The target is the FAD assembly factor SdhE from Rhodospirillales: MDARRRRILFRARHRGTHETDLLVGGFVAETIGTLDEAGLDALEAVLELPDPDLFDWLTGRRAVPAEAETPMLRAMVDWTQARRGAGRG

The starting design is a 91-residue minibinder: MDELEKELQEKGRKAAKLGMSGATAAFYALLIAYKTGNTAFIDSFADKYSEEDLEKLFGSPSASKEDTKKLVKDYRELLKKAREELRKRAQ

The two are predicted to dock like this:
């Protein structure tokens, strides 16, 4: 894994709360190997969003507002919620 | 790498070169969903974004309306292919 991908994964896993580290880090760990440079740009745009917003959206506490909807954020939210649903309703 | 994965990557790179960040994100999110078998994303995205919504998402000051409509059409076609392929693999 090159330096860029290592840095992105490290930042995804070290966001400052255990829940955010697990949710965001999990998505990035599963997907970063799929992405070329343009894909990494799209991923990083989502990772730059504020952690309180990401947490609320990933957990379903708040819906993603229309202005923030992007396909990559939607993929992250859907992936996260599918995996959490497997553990508890 | 299978042929649908290659096509999704190529469209993502094309969108990125055109400065179309929304389209770029869409093609790569679909690539991820396809490679990870995430049928929930594919089904949800088809219902959430109409063709008109996709044109707004894909649009960019750096891209013509013709390029935007072409990439929206390409995206919808690849979405259908990915959905069909994942359903075949599940059977």
């Amino acid at each position: 894994m090159d330096a860029r991908r290592r840095r992105i994964l490290f930042r995804a896993r070290h966001r400052g709360t255990h829940e955010t580290d697990l949710l965001v880090g999990g998505f990035v760990a599963e997907t970063i190997g799929t992405l070329d440079e343009a894909g990494l740009d799209a991923l990083e745009a989502v990772l730059e969003l504020p952690d309180p917003d990401l947490f609320d959206w990933l957990t379903g506490r708040r819906a993603v507002p229309a202005e923030a909807e992007t396909p990559m954020l939607r993929a992250m939210v859907d992936w996260t919620q599918a995996r959490r649903g497997a553990g508890r309703g | 790498m299978d042929e649908l994965e290659k096509e999704l990557q190529e469209k993502g790179r094309k969108a990125a070169k055109l400065g179309m960040s929304g389209a770029t994100a869409a093609f790569y999110a679909l690539l991820i969903a396809y490679k990870t078998g995430n049928t929930a994303f594919i089904d949800s995205f088809a219902d959430k974004y109409s063709e008109e919504d996709l044109e707004k998402l894909f649009g960019s000051p750096s891209a013509s309306k013709e390029d935007t409509k072409k990439l929206v059409k390409d995206y919808r076609e690849l979405l259908k292919k990915a959905r069909e392929e994942l359903r075949k693999r599940a059977q």

The site on SdhE is mostly helical and has two main stretches. One includes F27, T31, T34, L35 and D36, and the other runs from E69 through P71 and M72 to A75. The binder's second helix spans both: its Y28 lies by target D36, its A25, A26 and A29 sit against target P71, and its I32 touches both stretches. F41 and F45 add contacts from the binder's third helix.

Every structure and every effect on binding described here is predicted by computation, not measured.

## Serine at position 32

What does I to S at position 32 do? The predicted effect is strongly negative. The binder's isoleucine nestles among target F27, T31, L35 and M72, a largely nonpolar patch. Serine is small and polar, and probably leaves that patch poorly covered, although the mutant has no reliable placement on the target to confirm this.

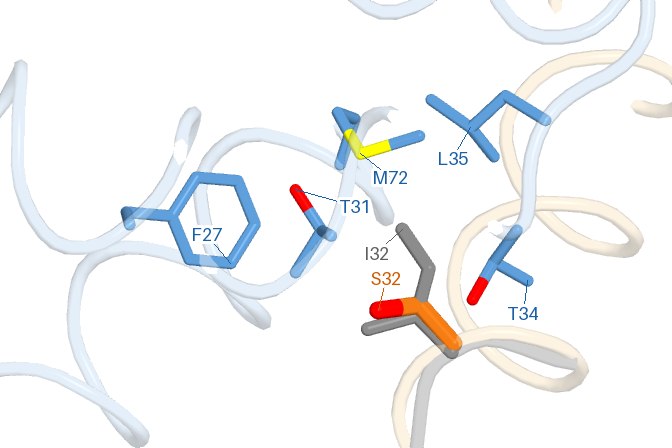
I to S at position 32, overlaid on the earlier pose, with the old side chain gray, the new one orange, and target residues including F27, L35 and M72 blue. Here and below, any dashes link polar atoms that lie close in one sampled model; the discussion ignores those that don't recur across predictions.

## Tyrosine at position 32

How does I to Y at position 32 fare? This mutant is expected to be a much weaker binder than the starting design. No convincing bound arrangement emerges. A long, flat ring with a polar tip may be a poor match for the space that isoleucine fills.

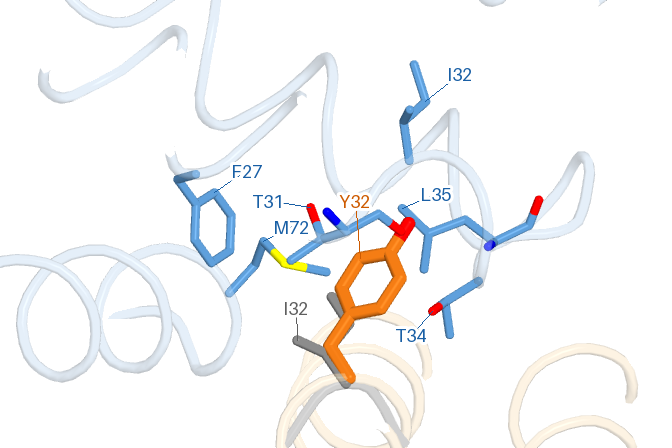
I to Y at position 32, superimposed on the earlier pose beside target F27, T31, L35 and M72.

## Glycine at position 25

What happens with A to G at position 25? The predicted effect is about neutral, so the starting design stays. Alanine rests against target P71, while glycine only grazes target A42, P71 and M72. The methyl group seems to contribute little overall.

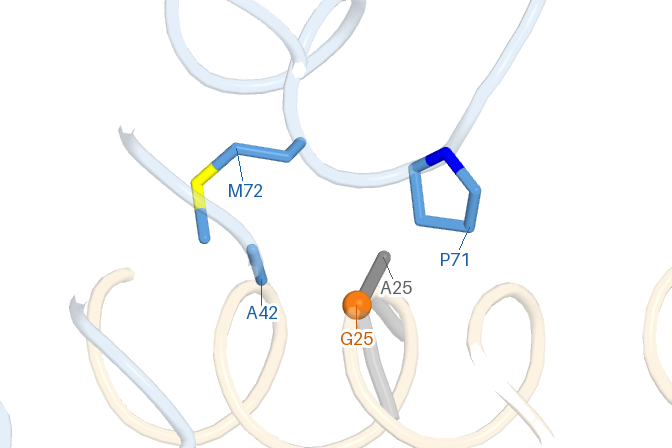
A to G at position 25, with target A42, P71 and M72.

## Valine at position 25

And A to V at position 25? The modelled interface deteriorates sharply. Alanine fits beside target P71, but the valine mutant cannot be placed with confidence. Its branched side chain plausibly needs more room than this spot offers.

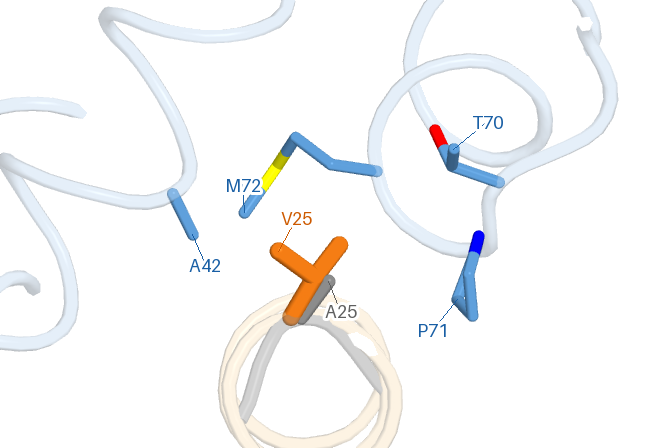
A to V at position 25, overlaid on the earlier pose near target A42, P71 and M72.

## Serine at position 25

What comes of A to S at position 25? The modelled interface improves greatly, and this becomes the best design so far. Serine keeps the contact with target P71 and adds a hydrogen bond to the backbone of target M72. Given the glycine and valine results, the likely advantage is a hydroxyl that reaches a partner while adding little bulk. S25 is carried forward.

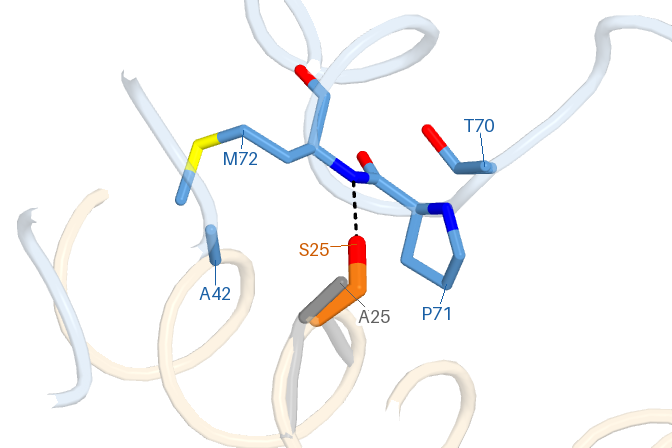
A to S at position 25, with target A42, T70, P71 and M72.

## Isoleucine at position 28

With S25 in place, what does Y to I at position 28 do? The predicted effect is very negative. The binder's tyrosine lies across target L35, D36, A38 and G39 and forms a hydrogen bond to D36. Isoleucine has neither the broad ring nor the hydroxyl, which may be why no dependable complex emerges.

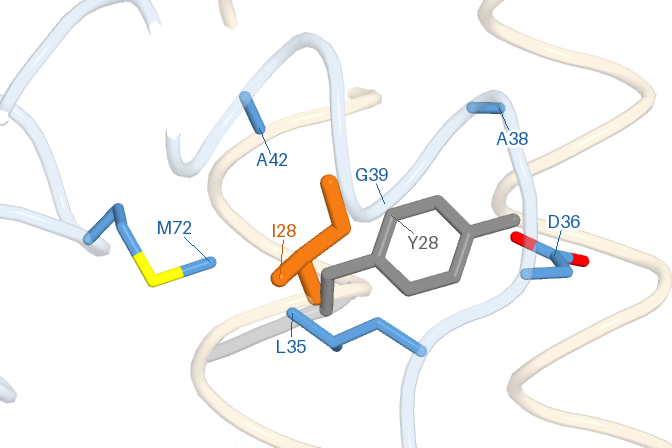
Y to I at position 28, laid onto the earlier pose by target L35, D36, A38 and G39.

## Methionine at position 28

What about Y to M at position 28? The mutant is expected to be a far weaker binder than the best design so far, and its position on the target is uncertain. Methionine is flexible, but probably cannot reproduce tyrosine's flat packing surface or its hydrogen bond to target D36.

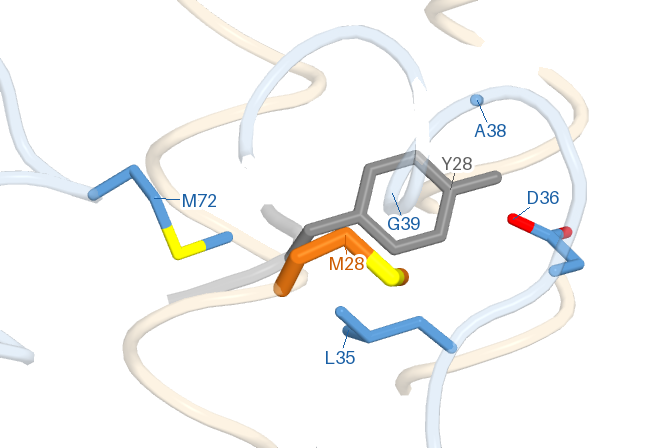
Y to M at position 28, with target L35, D36, A38 and G39.

## Lysine at position 32

How does the design respond to I to K at position 32? The modelled interface deteriorates badly, leaving no trustworthy pose. In the best design so far, isoleucine contacts target T31, L35 and M72. Lysine would bring a charge into these mostly nonpolar surroundings, where shedding its water is likely to be costly.

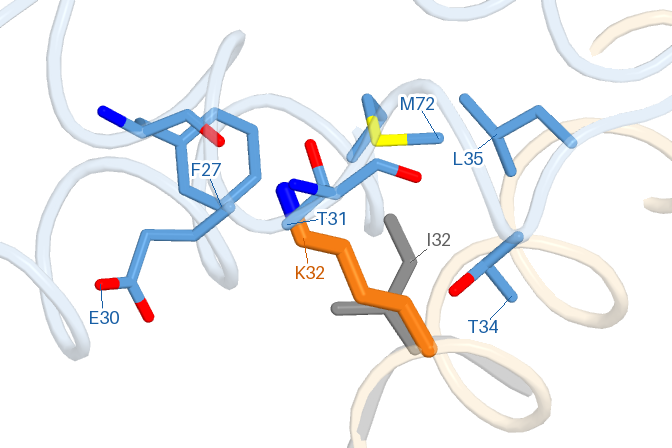
I to K at position 32, superimposed on the earlier pose near target F27, T31, L35 and M72.

## Tyrosine at position 45

What follows from F to Y at position 45, in the third helix? The predicted effect is positive, and Y45 joins S25 in the best design so far. Both rings pack against target P71. Elsewhere, binder I32 picks up a contact with target F27, binder F41 gains one with P71, and binder K48 is no longer close to the similarly charged target R74. The added hydroxyl shows no hydrogen bond to the target, so the benefit may come from these small adjustments around the interface.

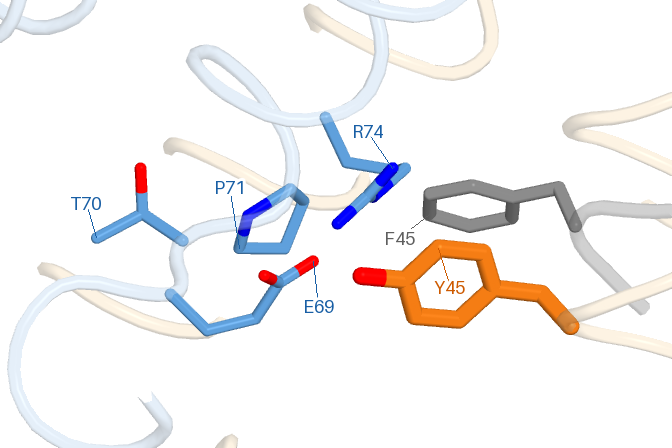
F to Y at position 45, with target E69, T70, P71 and R74.

## Methionine at position 31

Where does L to M at position 31 lead? The modelled interface is about as good as before, and leucine stays. From the second helix, leucine only brushes target T34, whereas methionine packs against it. Binder Y28 loses its contact with target L35, however, so the gain and loss may cancel.

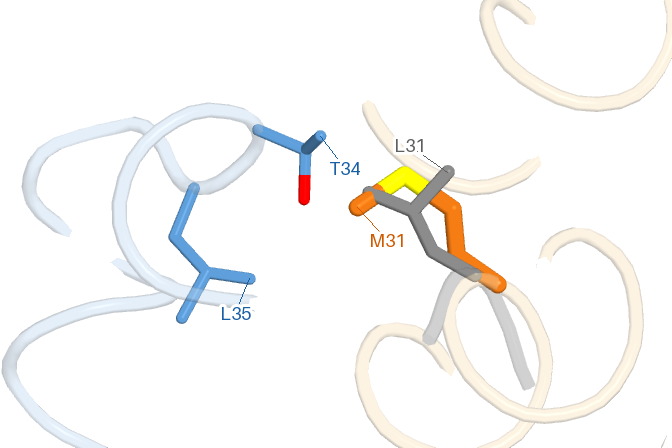
L to M at position 31, with target T34 and L35.

## Phenylalanine at position 24

What does T to F at position 24 bring? A much weaker binder is expected. Threonine, in the second helix, makes only glancing contact with target A38, and the mutant has no well-defined placement. The large ring may crowd the target's helix, since a light contact need not mean there is spare room.

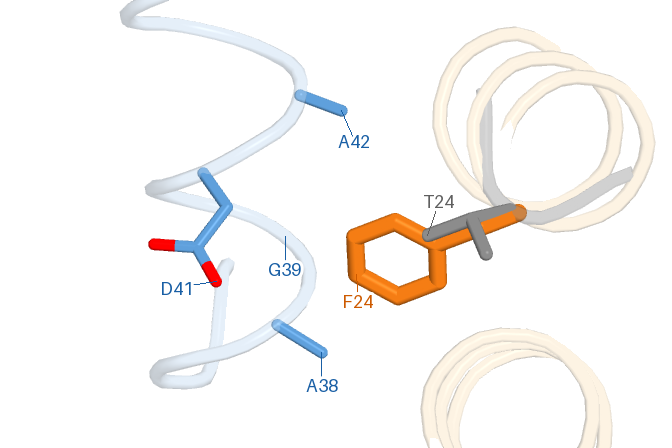
T to F at position 24, overlaid on the earlier pose beside target A38, G39, D41 and A42.

## Histidine at position 28

How does Y to H at position 28 turn out? The predicted effect is strongly negative. Histidine keeps the contacts with target L35, A38 and G39 and a hydrogen bond to D36, and even adds one to the backbone of G39. It loses tyrosine's packing against D36. That may matter, but the contacts do not fully explain so large a drop.

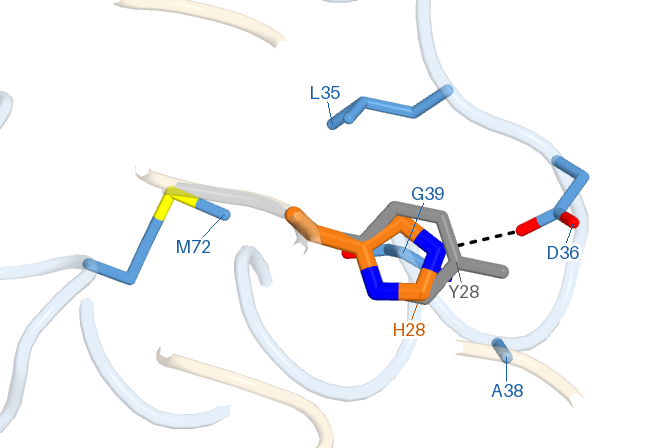
Y to H at position 28, with target L35, D36, A38 and G39.

## Isoleucine at position 55

What is the effect of E to I at position 55? Predicted binding is essentially unchanged, and the change is not kept. Neither side chain makes lasting contact with the target from this spot in the fourth helix, which probably explains the indifference.

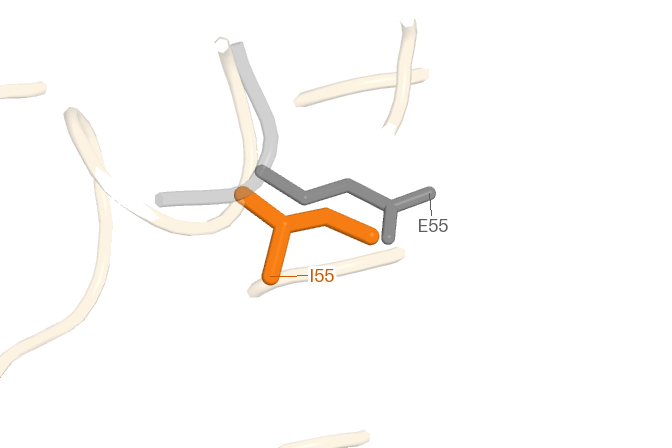
E to I at position 55, with no target residue near enough to draw.

## Glycine at position 31

What happens with L to G at position 31? The predicted effect is roughly neutral, and leucine again stays. Its faint contact with target T34 disappears. Binder Y28 and I32 also lose contact with target L35, and binder K35 with target T34. The contacts do not explain why these losses cost so little, but both mutants at position 31 suggest a minor role for its side chain.

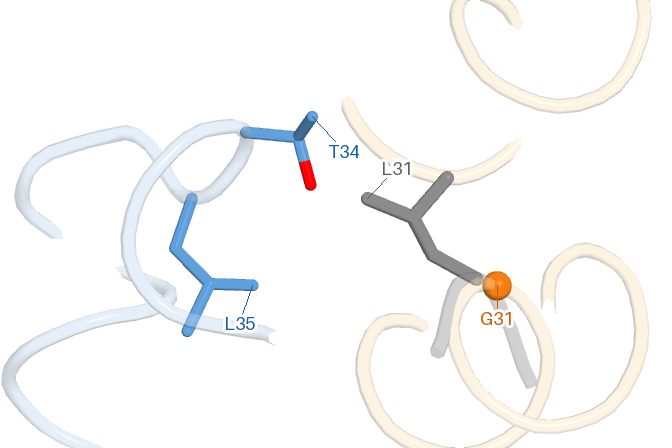
L to G at position 31, with target T34 and L35.

## Glutamine at position 28

How does Y to Q at position 28 compare with the best design so far? The modelled interface deteriorates severely. Glutamine still forms a hydrogen bond to target D36 and touches L35 and G39, but no longer packs against D36 or A38. As with histidine, the hydrogen bond appears insufficient without tyrosine's broader coverage.

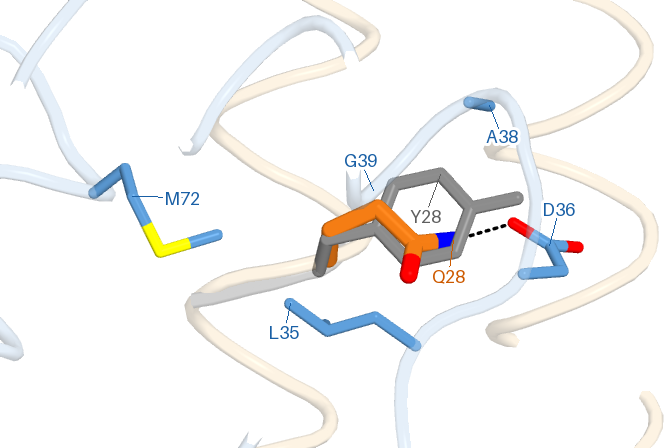
Y to Q at position 28, with target L35, D36, A38 and G39.

## Isoleucine at position 29

What does A to I at position 29 do? This mutant is expected to be a much weaker binder. Alanine sits directly against target P71, and with isoleucine no credible bound pose is found. The extra bulk probably keeps the second helix from settling close to the target.

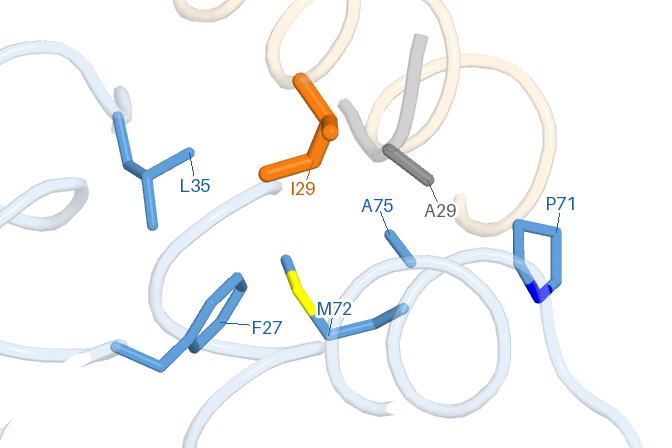
A to I at position 29, laid onto the earlier pose near target F27, L35, P71, M72 and A75.

## What SdhE wants from a binder

The best design overall carries A to S at position 25 and F to Y at position 45: MDELEKELQEKGRKAAKLGMSGATSAFYALLIAYKTGNTAFIDSYADKYSEEDLEKLFGSPSASKEDTKKLVKDYRELLKKAREELRKRAQ

It is expected to be a much stronger binder than the starting design, and its interface is modelled with confidence.

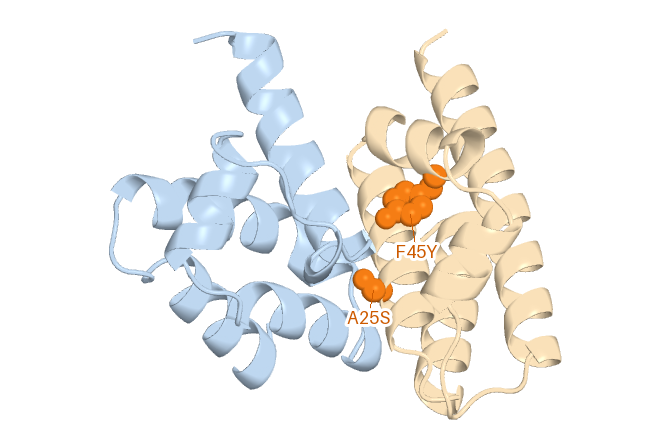
The whole final complex, with the target pale blue, the binder pale orange, and the changed side chains S25 and Y45 as orange spheres.

The predictions favor a binder helix anchored by two side chains. Position 32 needs a nonpolar shape that fits among target F27, T31, L35 and M72, where isoleucine does far better than serine, tyrosine or lysine. Position 28 favors tyrosine, which combines broad packing with a hydrogen bond to target D36. Binder R13 forms a salt bridge to that same aspartate, though its importance is untested.

Where this helix meets target P71, the predictions favor small residues: alanine at position 29, and serine at position 25 to reach the backbone of target M72. From the neighboring helix, tyrosine at position 45 is preferred to phenylalanine.

The changes tried at binder positions 31 and 55 make little predicted difference. The things to avoid are bulky side chains at positions 24, 25 and 29, and replacements at position 28 that offer only part of tyrosine's chemistry.